Tuning an antibody Fv against a UPF0033 domain protein

The target was a UPF0033 domain-containing protein from Acetobacteraceae: MNDALMPEQHNGTSATALDITAEKCPMTFVRTRLALDVLAPGGLLAVRLMGEEPHRNVSRSARALGHSIVADTPQPDGSVVLTIRKKEASPTPA

The starting binder was an antibody Fv with a heavy chain (HC) and a light chain (LC): VH: QVQLVQSGAEVKKPGASVKVSCKASGYTFTEYNMHWVRQAPGQGLEWMGYISLFFSDIKYNEKFKGKATMTSDTSASTAYMELSSLRSDDTAVYYCARSGVTELYLDYWGQGTTVTVSS VL: DIVMTQSPSTLSASVGDRVTITCKASQSVSKYLAWYQQKPGKAPKLLISDATTLQSGVPSRFSGSGSGTEFTLTISSLQPDDFATYFCQQYKSLPWTFGQGTKLEIK

The predicted pose of the binder on its target:
Amino acid sequence: MNDALMPEQHNGTSATALDITAEKCPMTFVRTRLALDVLAPGGLLAVRLMGEEPHRNVSRSARALGHSIVADTPQPDGSVVLTIRKKEASPTPA
Amino acid sequence: QVQLVQSGAEVKKPGASVKVSCKASGYTFTEYNMHWVRQAPGQGLEWMGYISLFFSDIKYNEKFKGKATMTSDTSASTAYMELSSLRSDDTAVYYCARSGVTELYLDYWGQGTTVTVSS
Amino acid sequence: DIVMTQSPSTLSASVGDRVTITCKASQSVSKYLAWYQQKPGKAPKLLISDATTLQSGVPSRFSGSGSGTEFTLTISSLQPDDFATYFCQQYKSLPWTFGQGTKLEIK
């Protein structure tokens, strides 16, 4: 039974950290894109960011690339942590 | 299973320093935040700050800036809190407590370390 | 700082009673509220997270409700093991703050 409220998919488990709270566009999504590009398919990236514009732009960019947002969590310092799952690999063309 | 085991009770004189340790086991230490919470005798709980092992940053409650210094040793899965320039009103039980980086409630607590400051 | 005010400060009750503890926040904390139980000489134990989510291993007689600025912890049928001090805590905004505590005593 999960009594610790520490789910296997908790973002601190097996996720790669990226902190872009000090960045401005376009570097916010550039750095996020680069981190996603090197991540294994199905891997998790936890991005901490500050501000409505980076939040919207990173979210939209990740989805446009085919990745999914599995968590979107406000932080007590006013930042947000977005947890992004890298899309699965496409089948290899014949 | 998750465990947080703290160092033993300390008796100090005013002006001294103390360093409390909190050894973690049963989980991946670097994927969580570690908080420090104090409880003076007969009093409620006061959040002192946290160190995020995941994002590699520290947030202090402003009340304790300059009083408390939080550090960690990831190879030993251990968090530390040092209190400097101790005064009698620093007498309290000091707890470490874990949170996730997105689930920010304090799900596991150490047993507490009593620090007594008396002349 | 967000001030968390609990009521009552002390509650006397008997085994089998239904008890309710209230926590009020000085500004909205949304759902980001936890309840802890503390027995003398022991560390606090998490009972409820996100205002309403019962922690695994916590008896189902405990429940939480509320959002925003008003929250309630309810024990539906008090057991001997439930005599303790209860704290609410917000984790919406730094610094994290706790209520002053409610001591639940046997009548």
């Amino acid at each position: 039974m999960n009594d610790a409220l520490m789910p296997e998919q908790h973002n601190g488990t097996s996720a790669t950290a990226l902190d872009i709270t000090a960045e401005k566009c376009p570097m916010t999504f550039v750095r996020t894109r680069l981190a996603l590009d090197v991540l294994a398919p199905g891997g998790l990236l936890a991005v901490r960011l500050m501000g409505e514009e980076p939040h919207r732009n990173v979210s939209r960019s990740a989805r446009a690339l085919g990745h999914s947002i599995v968590a979107d969590t406000p932080q007590p310092d006013g930042s947000v942590v977005l947890t992004i799952r890298k899309k699965e690999a496409s089948p290899t063309p014949a | 299973q998750v465990q947080l085991v703290q160092s033993g009770a300390e008796v100090k004189k005013p002006g001294a320093s103390v360093k409390v340790s909190c050894k973690a086991s049963g989980y991946t230490f670097t994927e969580y935040n570690m908080h420090w919470v104090r409880q003076a005798p007969g009093q409620g709980l006061e959040w002192m700050g946290y160190i995020s092992l995941f994002f590699s940053d520290i947030k202090y409650n402003e009340k304790f800036k300059g009083k408390a210094t939080m550090t960690s040793d990831t190879s030993a899965s251990t968090a530390y809190m040092e209190l400097s320039s101790l005064r009698s009103d620093d007498t309290a039980v000091y707890y470490c407590a874990r949170s996730g980086v997105t689930e920010l409630y304090l799900d596991y607590w150490g047993q507490g370390t009593t620090v007594t400051v008396s002349s | 700082d967000i001030v968390m005010t609990q009521s009552p400060s002390t509650l006397s009750a008997s085994v089998g009673d239904r008890v309710t503890i209230t926590c009020k926040a000085s500004q909205s904390v949304s759902k980001y509220l936890a309840w802890y139980q503390q027995k003398p000489g022991k560390a606090p134990k998490l009972l409820i997270s996100d205002a309403t989510t019962l922690q695994s291993g916590v008896p189902s007689r405990f429940s939480g409700s509320g959002s925003g600025t008003e929250f309630t912890l309810t024990i539906s049928s008090l057991q001997p093991d439930d005599f303790a001090t209860y704290f609410c805590q917000q984790y919406k905004s730094l610094p994290w703050t706790f209520g002053q505590g409610t001591k639940l005593e046997i009548k």

The site combined strands, bearing target Ala17, Ala46, Arg48, Thr73, Val81 and Thr83, with loops around Pro76 and near the N-terminus. Binder residues carry an HC or LC label throughout, and numbering runs sequentially along each chain. All structures and binding effects here were computed, not measured.

Round 1 tried HC E31Q, in CDR-H1. Should this substitution be made, the prediction went, recognition of the target would improve. The glutamate had rested against target Gly12 and Thr13, whereas the glutamine lay against Ser14 and hydrogen-bonded to the backbone of Ala15. An amide can donate a hydrogen bond where a carboxylate cannot, which may explain the gain. The pose also shifted, letting HC Tyr32 bond to the backbone of target Glu8. This design became the incumbent, the best so far.

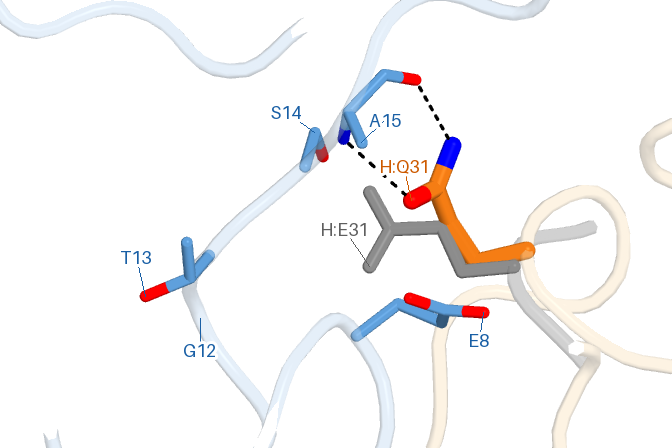
HC E31Q, with the old side chain in gray, the new one in orange, and target Glu8 and Gly12 to Ala15 in blue. Here and below, any dashes link polar atoms that lie close in one sampled model; only those that persist from model to model count as bonds in the text.

Round 2 combined HC F54L in CDR-H2 with HC T102D and Y105G in CDR-H3. Provided all three were present, the binder's hold was predicted to tighten. HC Phe54 had covered target Ala15, Thr16, Ala17 and Ala46, and the leucine kept only Ala17. HC Thr102 had leaned on target Thr73 and Val81, with a backbone bond to Glu8. The aspartate instead hydrogen-bonded to His10 and Thr83, touched Ala71 and made a backbone bond to Thr73. HC position 105 had no lasting contact either way.

As the pose shifted, HC Val2 met target Pro7, while HC Tyr27 and Thr28 reached Glu8. HC Tyr32 lost its bond to Glu8, and HC Leu104 left target Pro76. This round alone could not divide the credit, and all three substitutions were carried forward.

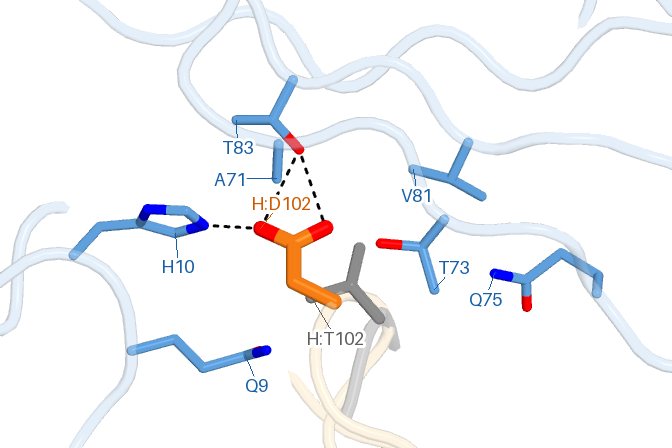
HC T102D among target His10, Ala71, Thr73, Val81 and Thr83.

Round 3 introduced HC Y108W, at the end of CDR-H3, and what came back was no real shift in predicted binding. The tyrosine had lain against target Pro7, while the larger tryptophan found no stable partner. That ring contact apparently contributed little, and the incumbent stayed.

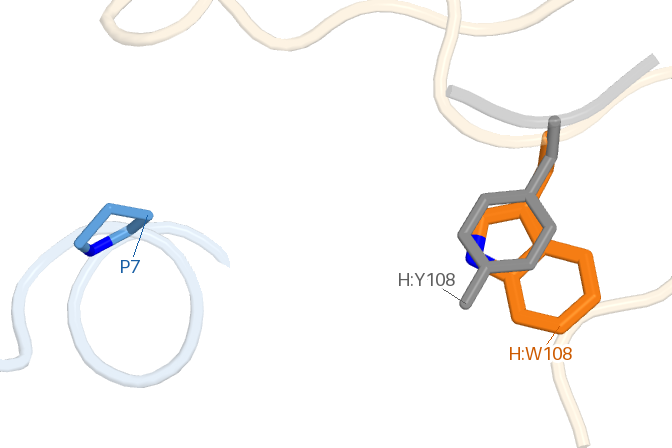
HC Y108W and target Pro7.

Round 4 tested HC D57R, in CDR-H2. Should it be made, recognition was expected to deteriorate sharply. The aspartate had formed a salt bridge with target Arg48, despite sitting near the like charge of Asp77. With arginine, the binder took a different pose, and the new side chain only grazed target Glu52. Facing Arg48 with another positive charge probably disfavored the original arrangement. The substitution was dropped.

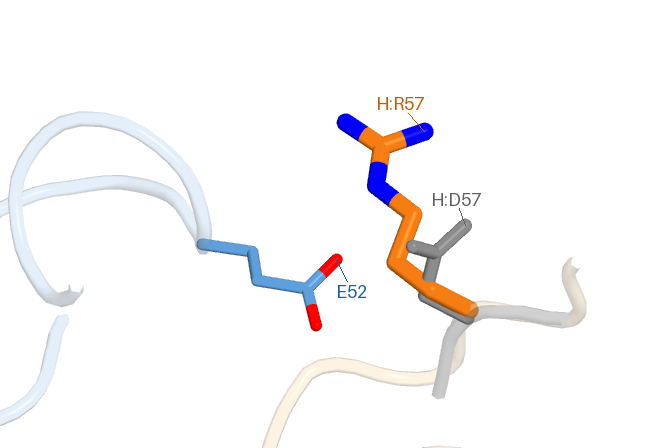
HC D57R near target Glu52, with the old binder laid onto the new pose.

In round 5, provided HC Y32H was present, the modelled hold on the target loosened. This CDR-H1 tyrosine had nestled against target Glu8 and Gln9 and hydrogen-bonded to the Gln9 backbone. Histidine kept none of that, plausibly because it lacks the reach of the tyrosine hydroxyl. The contacts of HC Val2, Tyr27 and Thr28 with the target's N-terminal loop went too, and the incumbent kept its tyrosine.

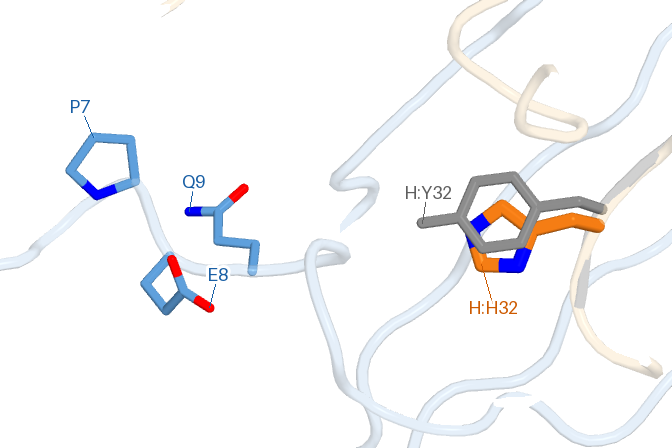
HC Y32H beside target Pro7, Glu8 and Gln9.

Round 6 introduced HC L54V, and the result was a steep decline in predicted binding. Leucine had sat against target Ala17, which the shorter valine hardly reached. The pose shifted, bringing HC Val101 onto target Val81 but taking HC Val2, Tyr27 and Thr28 off the N-terminal loop. Since both phenylalanine and leucine had reached Ala17, valine may have been too short, or awkwardly branched near the backbone. Leucine stayed.

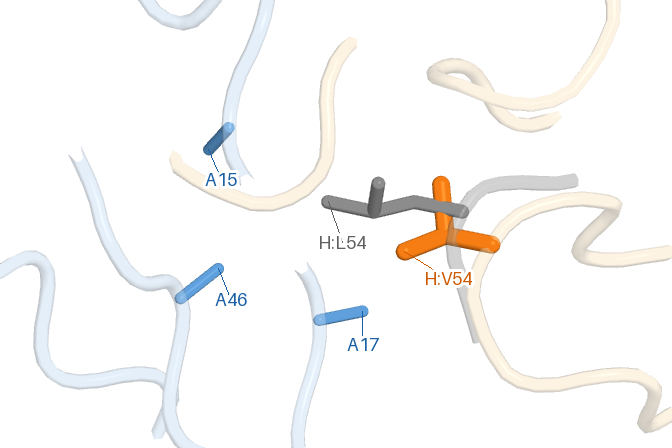
HC L54V with target Ala15, Ala17 and Ala46.

Round 7 grouped HC Q31S, D102P and E103G. Should these be made together, recognition was predicted to deteriorate severely. In the incumbent, HC Gln31 bonded to the target's Ala15 backbone, HC Asp102 bonded to His10, Thr83 and Thr73, and HC Glu103 brushed Gln9. The variant could not be placed reliably on the target, so its contacts were unknown. Lost hydrogen bonds and a CDR-H3 reshaped by proline and glycine were plausible causes, but no single substitution could be blamed. None was kept.

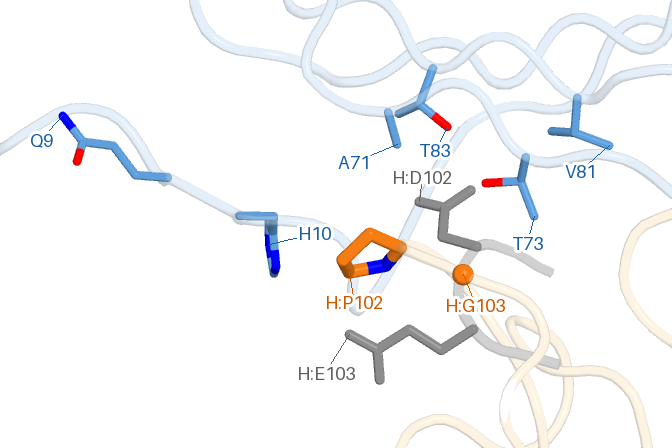
HC D102P and E103G with target Gln9, His10, Thr73 and Thr83.

Round 8 made the reversion HC D102T. Provided threonine was back, the computed hold loosened. It still touched target Ala71 and Thr73 but lacked the aspartate's hydrogen bonds to His10 and Thr83. The pose shifted, and HC Val2, Tyr27 and Thr28 again let go of the N-terminal loop. This isolated one part of round 2 and suggested that a carboxylate, able to accept bonds from both polar partners, suited the spot. The incumbent retained aspartate.

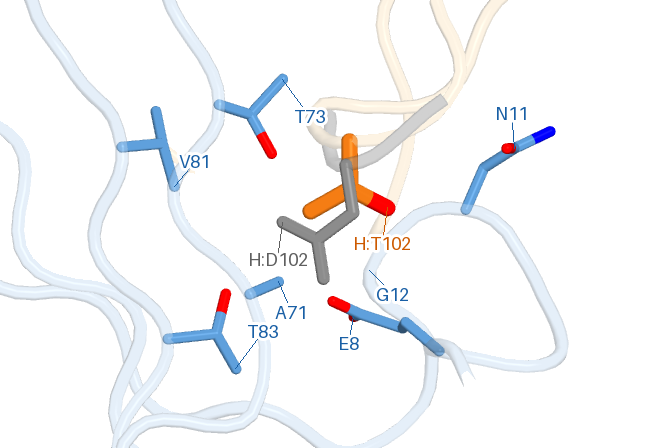
HC D102T with target Glu8, Ala71, Thr73, Val81 and Thr83.

Introducing HC L104P in round 9 gave a large decline in predicted binding. The CDR-H3 leucine had rested on target Thr73, which proline only skimmed, and the shifted pose lost the same N-terminal loop contacts. Proline has less reach and restricts the backbone, so it may have both thinned the packing and bent CDR-H3. It was set aside.

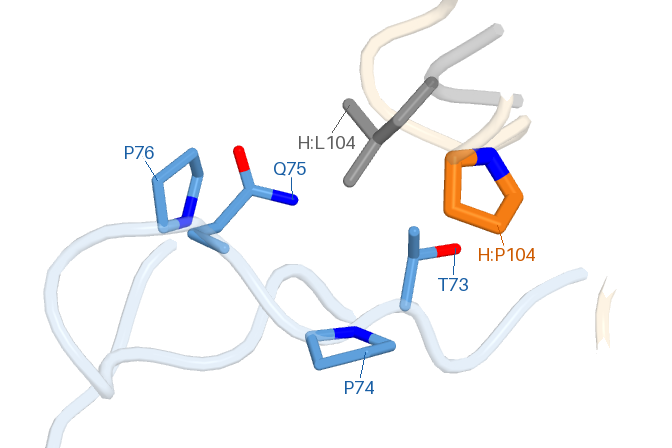
HC L104P alongside target Thr73 to Pro76.

Round 10 tried HC F55A, in CDR-H2. Should that substitution be made, modelled recognition would deteriorate greatly. The phenylalanine had spread across target Ala17, Ala46, Arg48 and Val81, and with alanine no dependable pose emerged. Small nonpolar side chains and the aliphatic stem of an arginine make a good bed for a ring, which a methyl group probably could not cover. The incumbent stood.

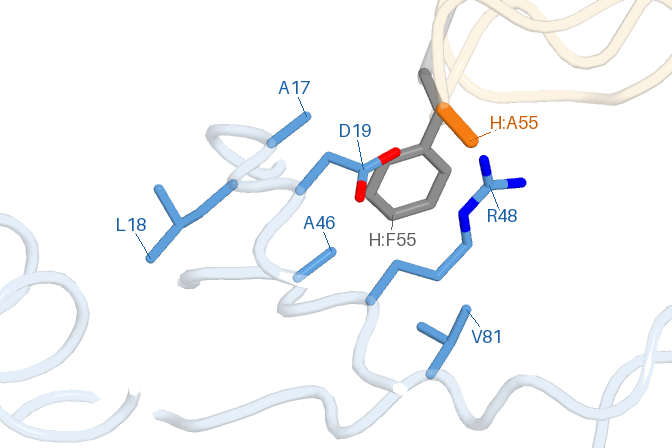
HC F55A laid onto the earlier design's pose, with target Ala17, Ala46, Arg48 and Val81.

In round 11, provided HC R98I was present, the binder's hold was expected to loosen. The arginine, at the base of CDR-H3, had hydrogen-bonded to the backbone of target Pro7. Isoleucine, shorter and without a side-chain donor, made no persistent contact, and contacts from HC Tyr27, Thr28 and Tyr32 to target Glu8 were lost. The arginine seemed to help hold that loop against CDR-H1, and it was retained.

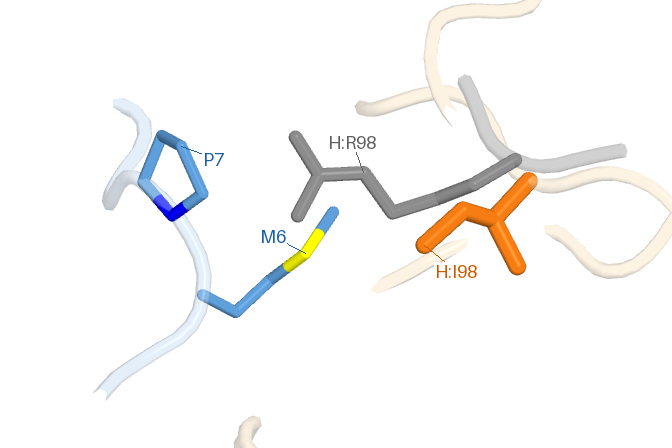
HC R98I with target Met6 and Pro7.

Round 12 introduced HC G26D, in CDR-H1, and produced essentially no shift in computed binding. The glycine had only just reached target Glu8, and the aspartate engaged nothing consistently. There was apparently little to lose at this edge of the interface, and the incumbent was unchanged.

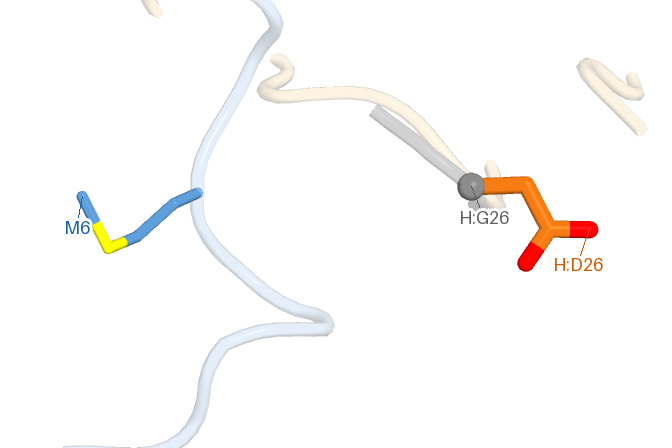
HC G26D and target Met6.

Round 13 tested LC W96L, in CDR-L3. Should it be made, recognition was predicted to improve. Tryptophan and leucine both sat against target Pro76, and elsewhere HC Tyr27 lost its contact with target Glu8. Leucine is a reasonable nonpolar partner for a proline ring, but the contacts did not explain the gain. The variant became the incumbent.

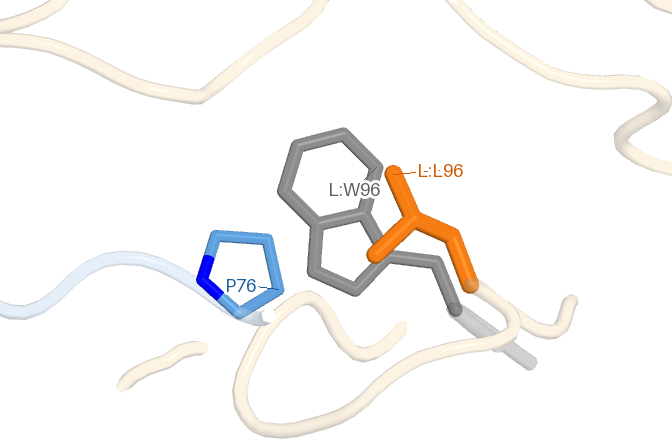
LC W96L against target Pro76.

In round 14, provided LC T53I was present, the modelled grip held about steady. Neither threonine nor isoleucine at this CDR-L2 position made lasting contact with the target, so the added nonpolar surface presumably had nothing to settle against. The substitution was not adopted.

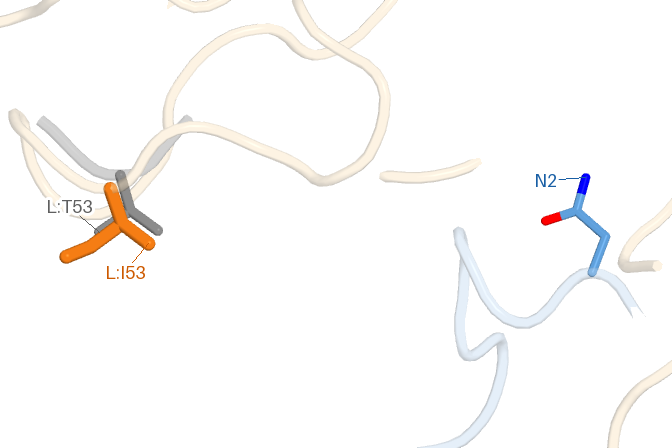
LC T53I and target Asn2.

Round 15 introduced HC T28H, HC D57Q and LC S56I together, and what followed was no appreciable shift in predicted binding. HC Thr28 had hydrogen-bonded to target Glu8, whereas histidine lay against Gly12 and bonded to its backbone. HC Gln57 gave up the salt bridge but stayed against target Arg48. LC Ser56, in CDR-L2, had bonded to the backbone of target Ala4, while isoleucine touched Pro7. Gains and losses may have cancelled, or each may have been small. The incumbent remained.

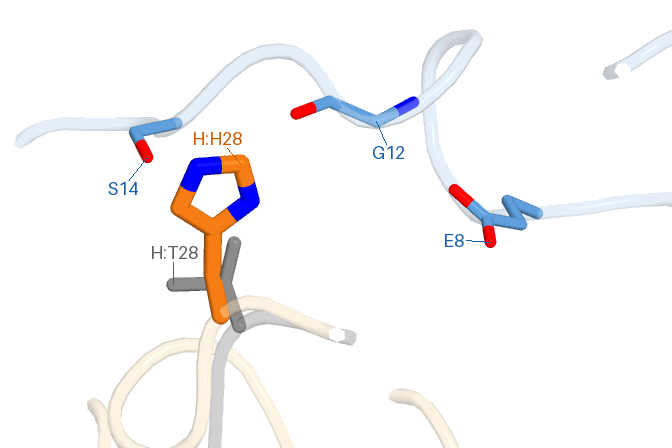
HC T28H with target Glu8, Gly12 and Ser14.

The best design overall came from round 13 and carried HC E31Q, F54L, T102D and Y105G with LC W96L. It had a confidently modelled interface and was predicted to bind far better than the start: VH: QVQLVQSGAEVKKPGASVKVSCKASGYTFTQYNMHWVRQAPGQGLEWMGYISLLFSDIKYNEKFKGKATMTSDTSASTAYMELSSLRSDDTAVYYCARSGVDELGLDYWGQGTTVTVSS VL: DIVMTQSPSTLSASVGDRVTITCKASQSVSKYLAWYQQKPGKAPKLLISDATTLQSGVPSRFSGSGSGTEFTLTISSLQPDDFATYFCQQYKSLPLTFGQGTKLEIK

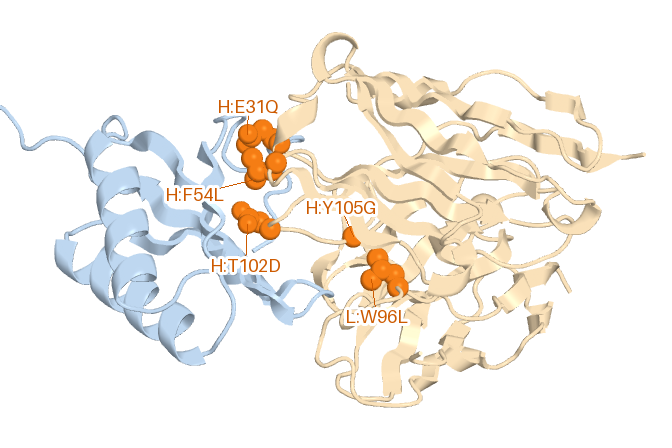
The final complex, with the target in pale blue, the binder in pale orange and the side chains that differ from the start as orange spheres.

On the target's strands, the predictions favored substantial nonpolar side chains: an aromatic ring at HC 55 over Ala17, Ala46, Arg48 and Val81, leucine at HC 54 reaching Ala17, and leucine at HC 104 on Thr73. Around target Pro76 and Asp77, leucine was preferred to tryptophan at LC 96. LC Leu94 and a salt bridge from HC Lys59 also engaged that loop, though neither was varied.

Elsewhere the predictions favored well-placed hydrogen bonds: aspartate at HC 102 for target His10 and Thr83, and HC Gln31, Tyr32 and Arg98 for the backbone of the N-terminal loop. Opposite target Arg48, HC 57 suited aspartate and tolerated glutamine, at least alongside other substitutions. The changes to avoid, by these predictions, were a positive charge facing Arg48, small side chains at HC 54 or 55, proline at HC 104, and replacements that stripped the hydrogen bonds from HC 32, 98 or 102.